# Side-chain changes in a minibinder against an Activator of HSP90 ATPase 1 family protein

The surface covered by the binder combines a patch of aromatic, aliphatic and glutamine side chains with a broad border of aspartates and glutamates. It is formed by helices, strands and loops of an Activator of HSP90 ATPase 1 family protein from Bacteroidota. Nothing here is measured: all structures and outcomes are computed predictions.

The target sequence, which may be one domain of the protein, is: MDRTKIELEYIFRASPALLYTFFTTPAALVRWFCDEVDINGTTYTFVWSGSEEVAELVEDIENELVRFEFEDYEPGEYLELKMEKSPVTGETILTITDFCDADEVDDQRQLWDSQMKQLRQETGG

The starting minibinder, of 77 residues, is: RVRWREVNGFRYVQRRFRVRDGDETVEIPVNAAFPADDRRLDKRVRRRVRRLLRFVKLGGDDALPVILRIARRLQEQ

Folding the sequences together gives this model.
Amino acid sequence: MDRTKIELEYIFRASPALLYTFFTTPAALVRWFCDEVDINGTTYTFVWSGSEEVAELVEDIENELVRFEFEDYEPGEYLELKMEKSPVTGETILTITDFCDADEVDDQRQLWDSQMKQLRQETGG
Amino acid sequence: RVRWREVNGFRYVQRRFRVRDGDETVEIPVNAAFPADDRRLDKRVRRRVRRLLRFVKLGGDDALPVILRIARRLQEQ
């Protein structure tokens, strides 16, 4: 199956520091991303409807960038969340880099759009 | 569409997912491979199931059509 990289950009009024908290903290992650999560060191065990999926936090630059490698991704693939404050507007630019099957790009984009809508609601815009 | 008729040593388990649709909750039955031994689940199936479950968590009118499409694809494997 052909795998492809996708890159999506979203704008938030929330600061990079607040978004970073929402990507790395169990109490925040369960508000938008998963039903449950347990963190042991860099190992994140996410749960959706009783189904577990493990990811490693392989890069962690506080308030700037987090990168997860999921067990069910192919070698070399990752989920990256990069946070930059716009020098012009003061808003936060969130860049998501992800991987998916080439014939599922539209579904994956719809998922991120919907999740980012929820995240925006949780973080005040 | 015909599900995967060939089980190849896996047991397909129907799961019911609760999805919010406005003020109501809809149950969606999904046939998927949920064996007791997760090591045998193909990565592609795991990723599709996970995307389905992420939409289930979000709920809402926008999620239901996508959930149904993903569920259908899972049954066609």

The binder's first helix supplies most of the starting contacts. Its R46, R47, R48, R50 and R51 form salt bridges with the acidic border, while L53, R54, F55 and L58 cover the region around target W48, L111 and Q115. From the second helix, R69 and R73 pair with target D107 and E104. Each mutant is built on the best design so far, called the baseline, and compared with it.

## F55D

The predicted interface of F55D with the target is far worse than that of the baseline. Binder F55 rests against target Q110 and L111, whereas the mutant cannot be placed reliably. Aspartate removes the ring and brings a charge beside a leucine, probably a poor exchange for nonpolar packing.

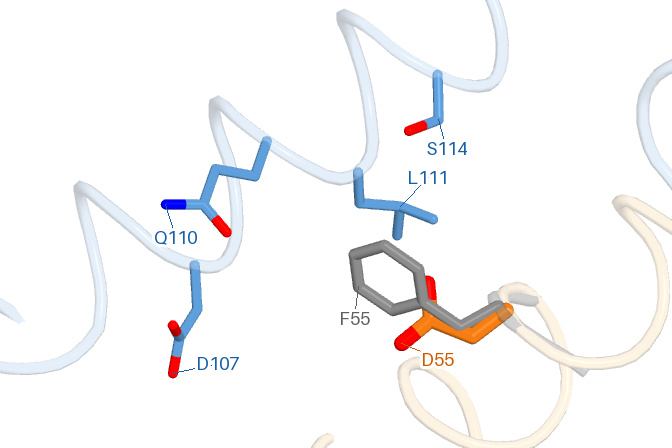
F55D near target Q110 and L111, with the old side chain in gray, the new one in orange and target residues in blue. The close-ups each come from a single predicted structure, whose polar contacts are dashed; some don't hold up in repeat predictions, and the text doesn't count them.

## R47D/R51K/I70A

When R47D/R51K/I70A is introduced, predicted binding declines. Binder R47 pairs with target E74 and D101, binder R51 engages target E104 and Q108, and I70, in the second helix, grazes target D107. No dependable binding mode emerges. Repulsion between the new aspartate and the acidic border is plausible, although the changes cannot be separated.

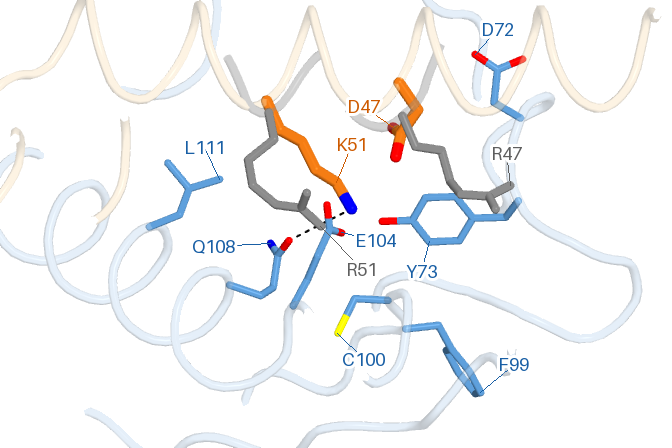
R47D and R51K near target D72, Y73, E104 and Q108.

## F55V

With F55V, modelled binding deteriorates relative to the baseline. Valine only brushes target L111 and gives up the packing on target Q110, despite new salt bridges elsewhere. The penalty is smaller than with aspartate, suggesting that both nonpolar character and reach matter here.

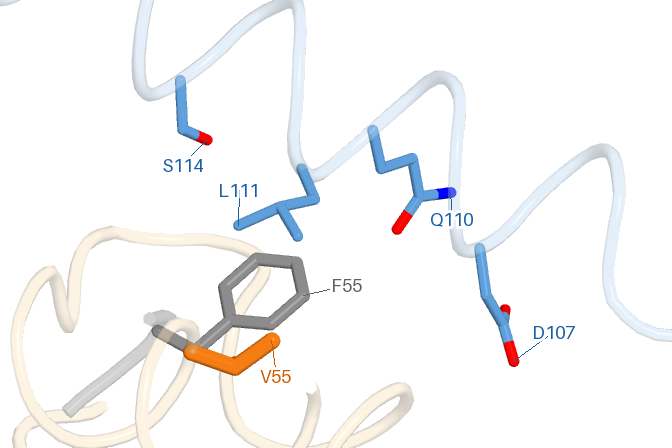
F55V beside target Q110 and L111.

## R69K

The takeaway for R69K is that predicted binding holds about steady. At this second-helix position, lysine keeps the salt bridge with target D107 but loses the hydrogen bond to target Q110. That bond appears dispensable, though the baseline retains arginine.

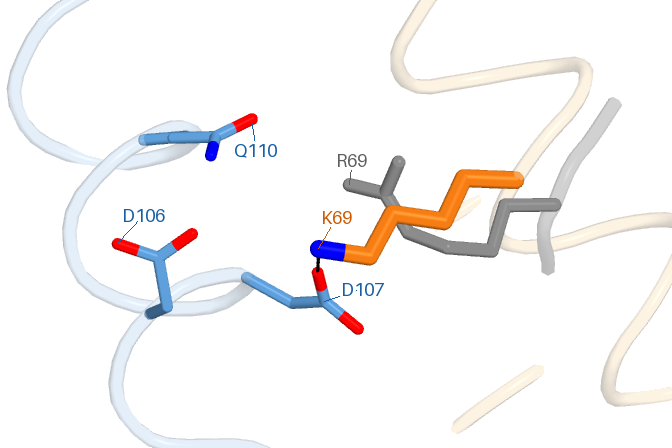
R69K beside target D106, D107 and Q110.

## L53A/F55K/R73Y

The computed interface of L53A/F55K/R73Y is worse than that of the baseline. Binder L53 lies against target W48 and S49, binder F55 against target Q110 and L111, and binder R73 pairs with target E104. The mutant's placement is uncertain. Losing the ring at position 55 would fit the earlier results, but the lost charge at 73 or the shorter residue at 53 could contribute.

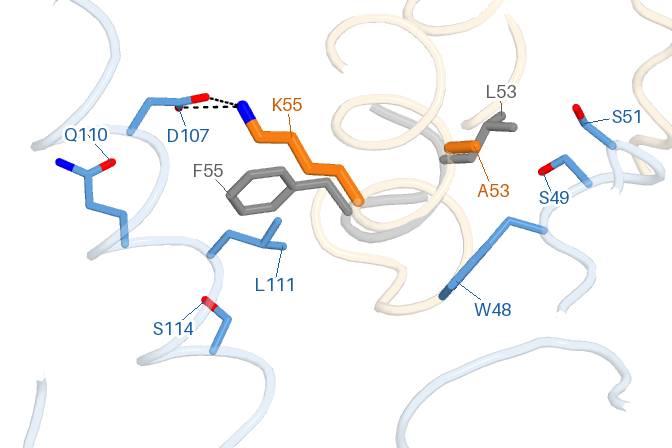
L53A and F55K near target W48, S49, Q110 and L111.

## R47W/R54F/L58W

When R47W/R54F/L58W enters the baseline, predicted binding weakens. Binder W47 meets target D72, Y73 and C100 but forfeits arginine's salt bridges. Binder F54 stays on target F33 and W48 without hydrogen bonding to Q115, and binder W58 leaves target S114 and Q115 for the stretch from V30 to C34. The binder shifts, separating its R51 from target E104. Aromatic bulk seems not to repay the lost polar pairing.

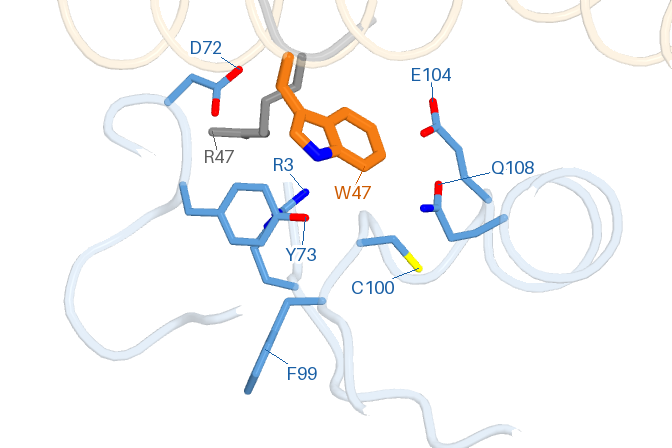
R47W near target R3, D72, Y73 and C100.

## F17E/R50L/L58E

With F17E/R50L/L58E, computed binding falls below the baseline. Binder F17 skims target S49, binder R50 lies on target W48 and pairs with D72, and binder L58 meets target S114, Q115 and Q118. The mutant has no reliable arrangement on the target. Adding carboxylates while removing an arginine probably suits this acidic surface poorly.

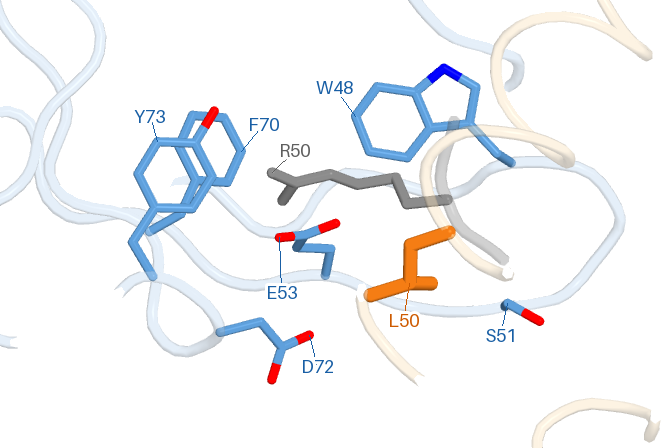
R50L among target W48, E53, F70 and D72.

## F17H

For F17H, the result is a large improvement in predicted binding, and this mutant becomes the baseline. Histidine, in the second strand, makes only the marginal contact with target S49 that phenylalanine makes. Elsewhere, binder R48 and R50 gain salt bridges with target D101 and E53, respectively, while binder R46 loses its bridge to E53. The benefit may be indirect, since the local contacts do not explain it.

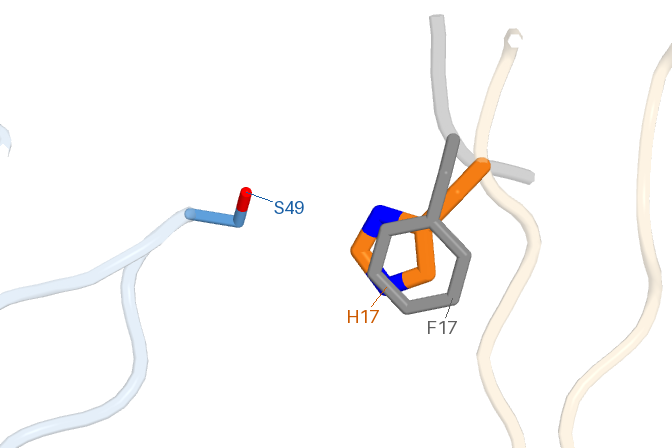
F17H beside target S49.

## V66A

The predicted interface of V66A is about equal to that of the baseline. Valine, in the second helix, rests on target D107, whereas alanine just reaches target Q110. Binder R51 and R69 pick up contacts with those same residues, which may compensate. Valine is retained.

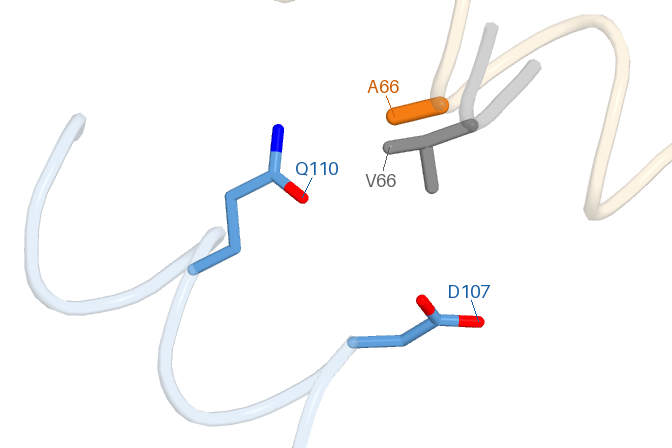
V66A beside target D107 and Q110.

## F10R/K57R/E76A

When F10R/K57R/E76A is introduced, predicted binding declines sharply. Binder R57 keeps lysine's salt bridge with target D35 and its hydrogen bond to the C34 backbone, and adds bonds to the backbone of target V30 and W32. Binder positions 10 and 76 have no persistent target contact before or after. The contacts do not account for the loss, which might arise within the binder's own fold.

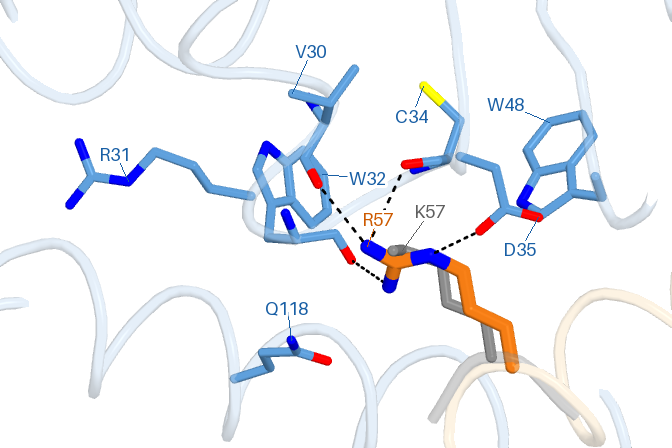
K57R near target V30, W32, C34 and D35.

## A63D

With A63D, modelled binding deteriorates greatly. Alanine, in the second helix, has no lasting contact with the target, while aspartate forms hydrogen bonds with target Q110 and S114. Added bonds therefore do not guarantee a gain. The cost of stripping water from a carboxylate near an acidic surface may outweigh them.

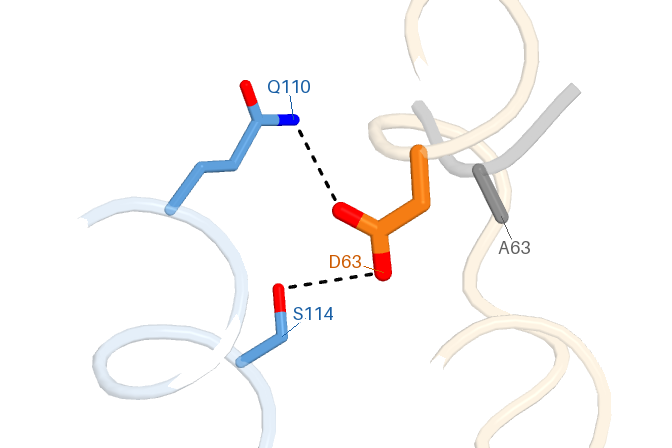
A63D beside target Q110 and S114.

## R51Y

The takeaway for R51Y is a large loss of predicted binding. Binder R51 forms a salt bridge with target E104 and a hydrogen bond with target Q108, whereas tyrosine merely leans on Q108. New contacts from binder R48 and R73 to target D103 apparently cannot replace a positive hydrogen-bond donor at this first-helix position.

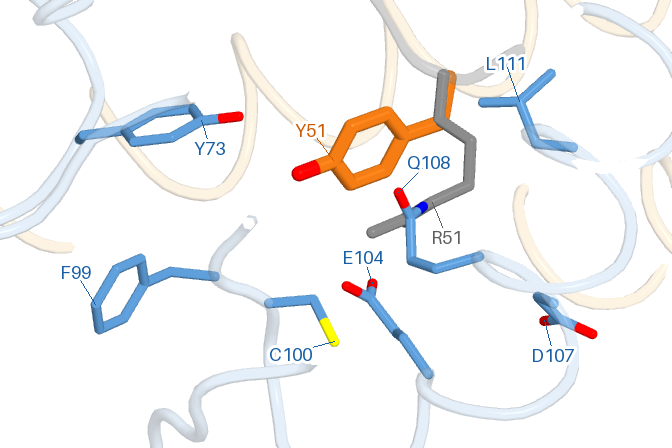
R51Y near target E104, D107 and Q108.

## R11V

The computed interface of R11V is far worse than that of the baseline. Neither residue, in the second strand, touches the target consistently. Among several shifts elsewhere, binder R15 loses its hydrogen bond to the backbone of target S49. Altered strand placement or reduced positive charge may be responsible, but direct contacts offer no explanation.

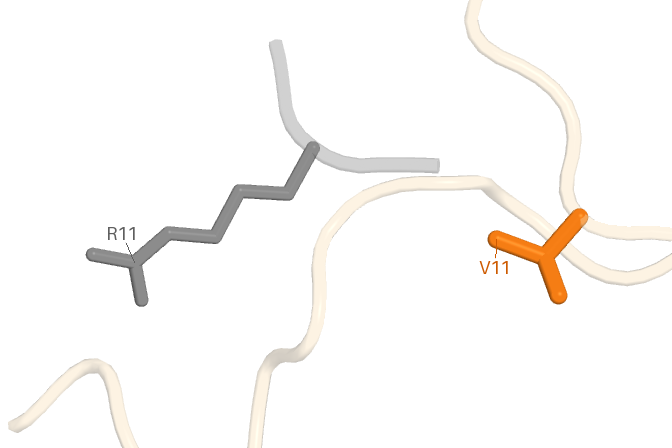
R11V with the old binder superimposed on the new pose and no target residue near enough to draw.

## R54Q

When R54Q is introduced, predicted binding holds roughly steady. Glutamine preserves the first helix's packing on target W48 and L111 but loses contact with target W112 and the hydrogen bond to Q115. Packing may matter more than charge at this position. The baseline keeps arginine.

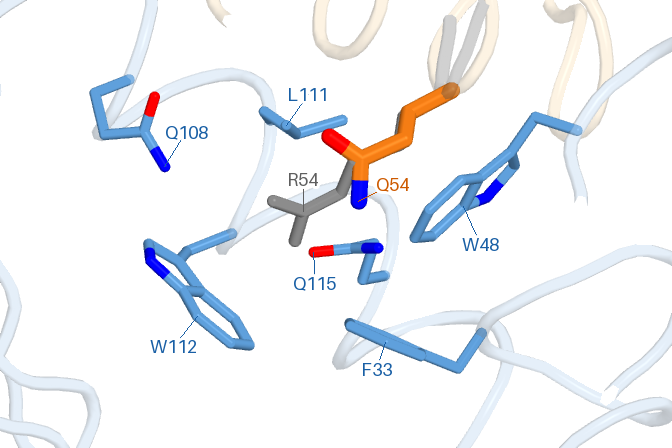
R54Q among target W48, L111, W112 and Q115.

## R47Y/R50E/R51K

With R47Y/R50E/R51K, computed binding falls far below the baseline. The original arginines together pair with target E53, D72, E74, D101 and E104, and the mutant finds no trustworthy placement. Glutamate at binder position 50 would face target E53 and D72, so repulsion is a reasonable inference, though no single change is isolated.

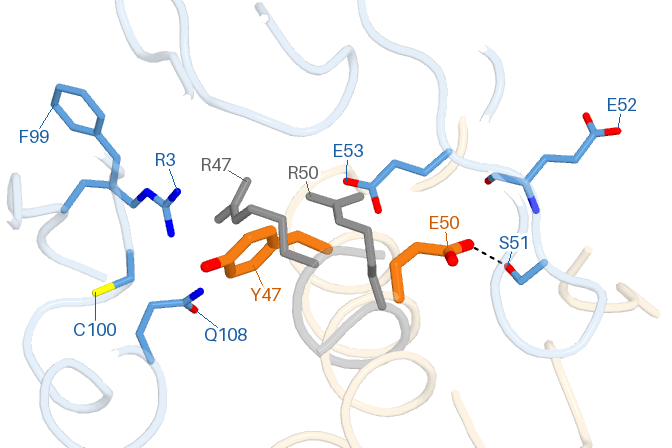
R47Y and R50E near target R3, E52, E53 and C100.

## L53A

For L53A, the result is essentially unchanged predicted binding. Alanine still touches target W48 but no longer reaches target S49, suggesting that leucine's extra length contributes little. The change is not adopted from this mutant.

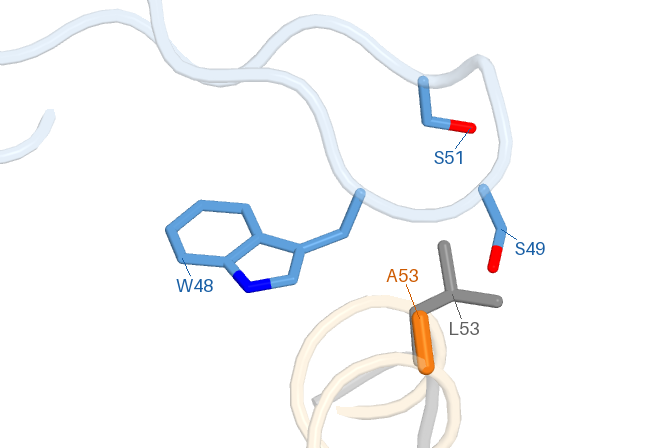
L53A beside target W48, S49 and S51.

## L41A/L53A/K57R

The predicted interface of L41A/L53A/K57R is better than that of the baseline, and all three changes are carried forward. Binder position 41 has no regular target contact with either residue, and binder A53 stays on target W48. Binder R57 again adds hydrogen bonds to the backbone of target V30 and W32 while keeping those to C34 and the bridge to D35.

A guanidinium group can donate to several carbonyls at once, which may suit this site. However, the same bonds appear in the far poorer F10R/K57R/E76A, so the accompanying changes evidently matter and K57R cannot be credited alone.

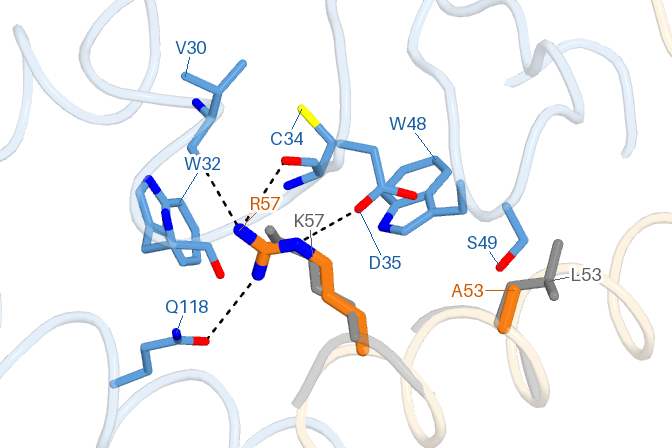
L53A and K57R near target V30, W32, C34, D35 and W48.

## R1L/R57K/V66F

When R1L/R57K/V66F is introduced, predicted binding declines. Binder residue 1 loses its backbone hydrogen bond to target E52, and binder K57 no longer bonds to the backbone of target W32. Binder F66 extends valine's packing on target D107 to include Q110. The lost bonds may outweigh that added packing, although their shares are unknown.

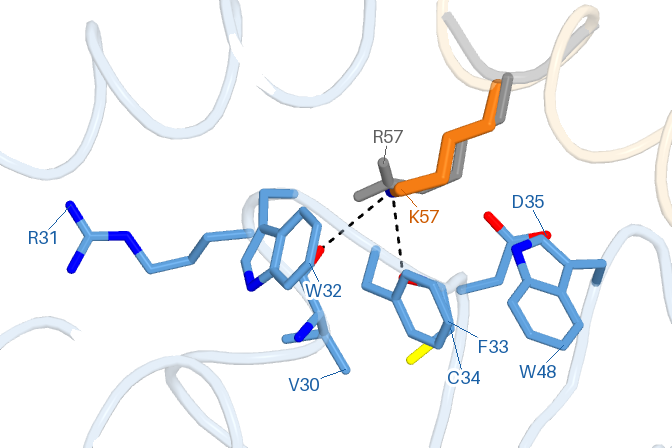
R57K near target V30, W32, F33, C34 and D35.

## R1K/R40S/R44L

With R1K/R40S/R44L, modelled binding deteriorates relative to the baseline. Binder K1 lies against target E52 without the earlier backbone hydrogen bond. In the first helix, S40 loses a faint contact with target M1, and L44, like arginine, only grazes target D101. Binder R48 and R50 also lose their bridges to target D101 and E53. Peripheral arginines may thus support the central pairs through overall charge or positioning.

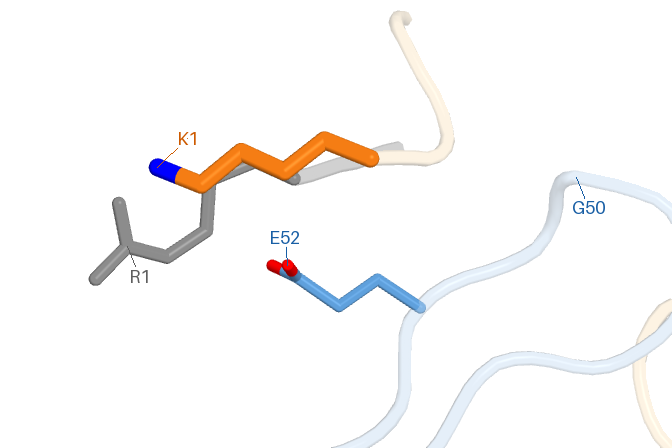
R1K beside target G50 and E52.

## The resulting design

The best design carries F17H/L41A/L53A/K57R. It is predicted to bind far better than the start, and its interface is modelled with confidence.

Its sequence is: RVRWREVNGFRYVQRRHRVRDGDETVEIPVNAAFPADDRRADKRVRRRVRRLARFVRLGGDDALPVILRIARRLQEQ

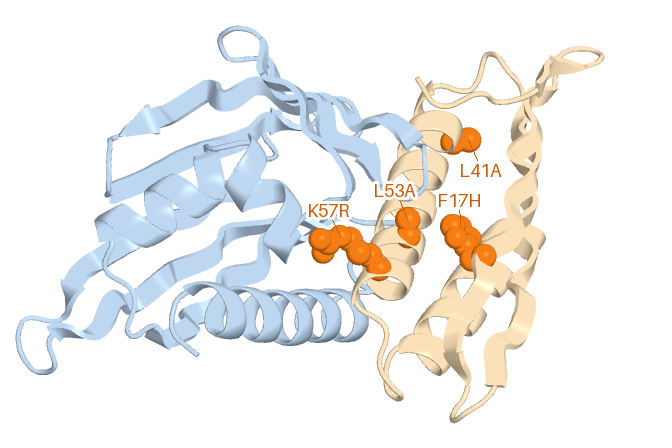
The whole final complex, with the target in pale blue, the binder in pale orange and the F17H/L41A/L53A/K57R side chains as orange spheres.

## What the predictions favor

The predictions favor a positively charged helix along the target's acidic border, with arginines at binder positions 47, 50 and 51. The evidence is direct for 51 and comes from combined changes for the others. Binder position 55 favors phenylalanine against target Q110 and L111. The best design also has arginine at 57, facing target D35 and nearby backbone, and leucine at 58, although neither is tested alone. Histidine is strongly preferred to phenylalanine at 17, for reasons the contacts leave open.

The binder separately tolerates alanine at 53 or 66, glutamine at 54 and lysine at 69. The predictions argue against shrinking or charging position 55, adding acidic residues at or beside the interface, and placing several aromatics along the first helix at once. They also discourage treating a residue such as binder R11 as expendable merely because it lacks a steady contact with the target.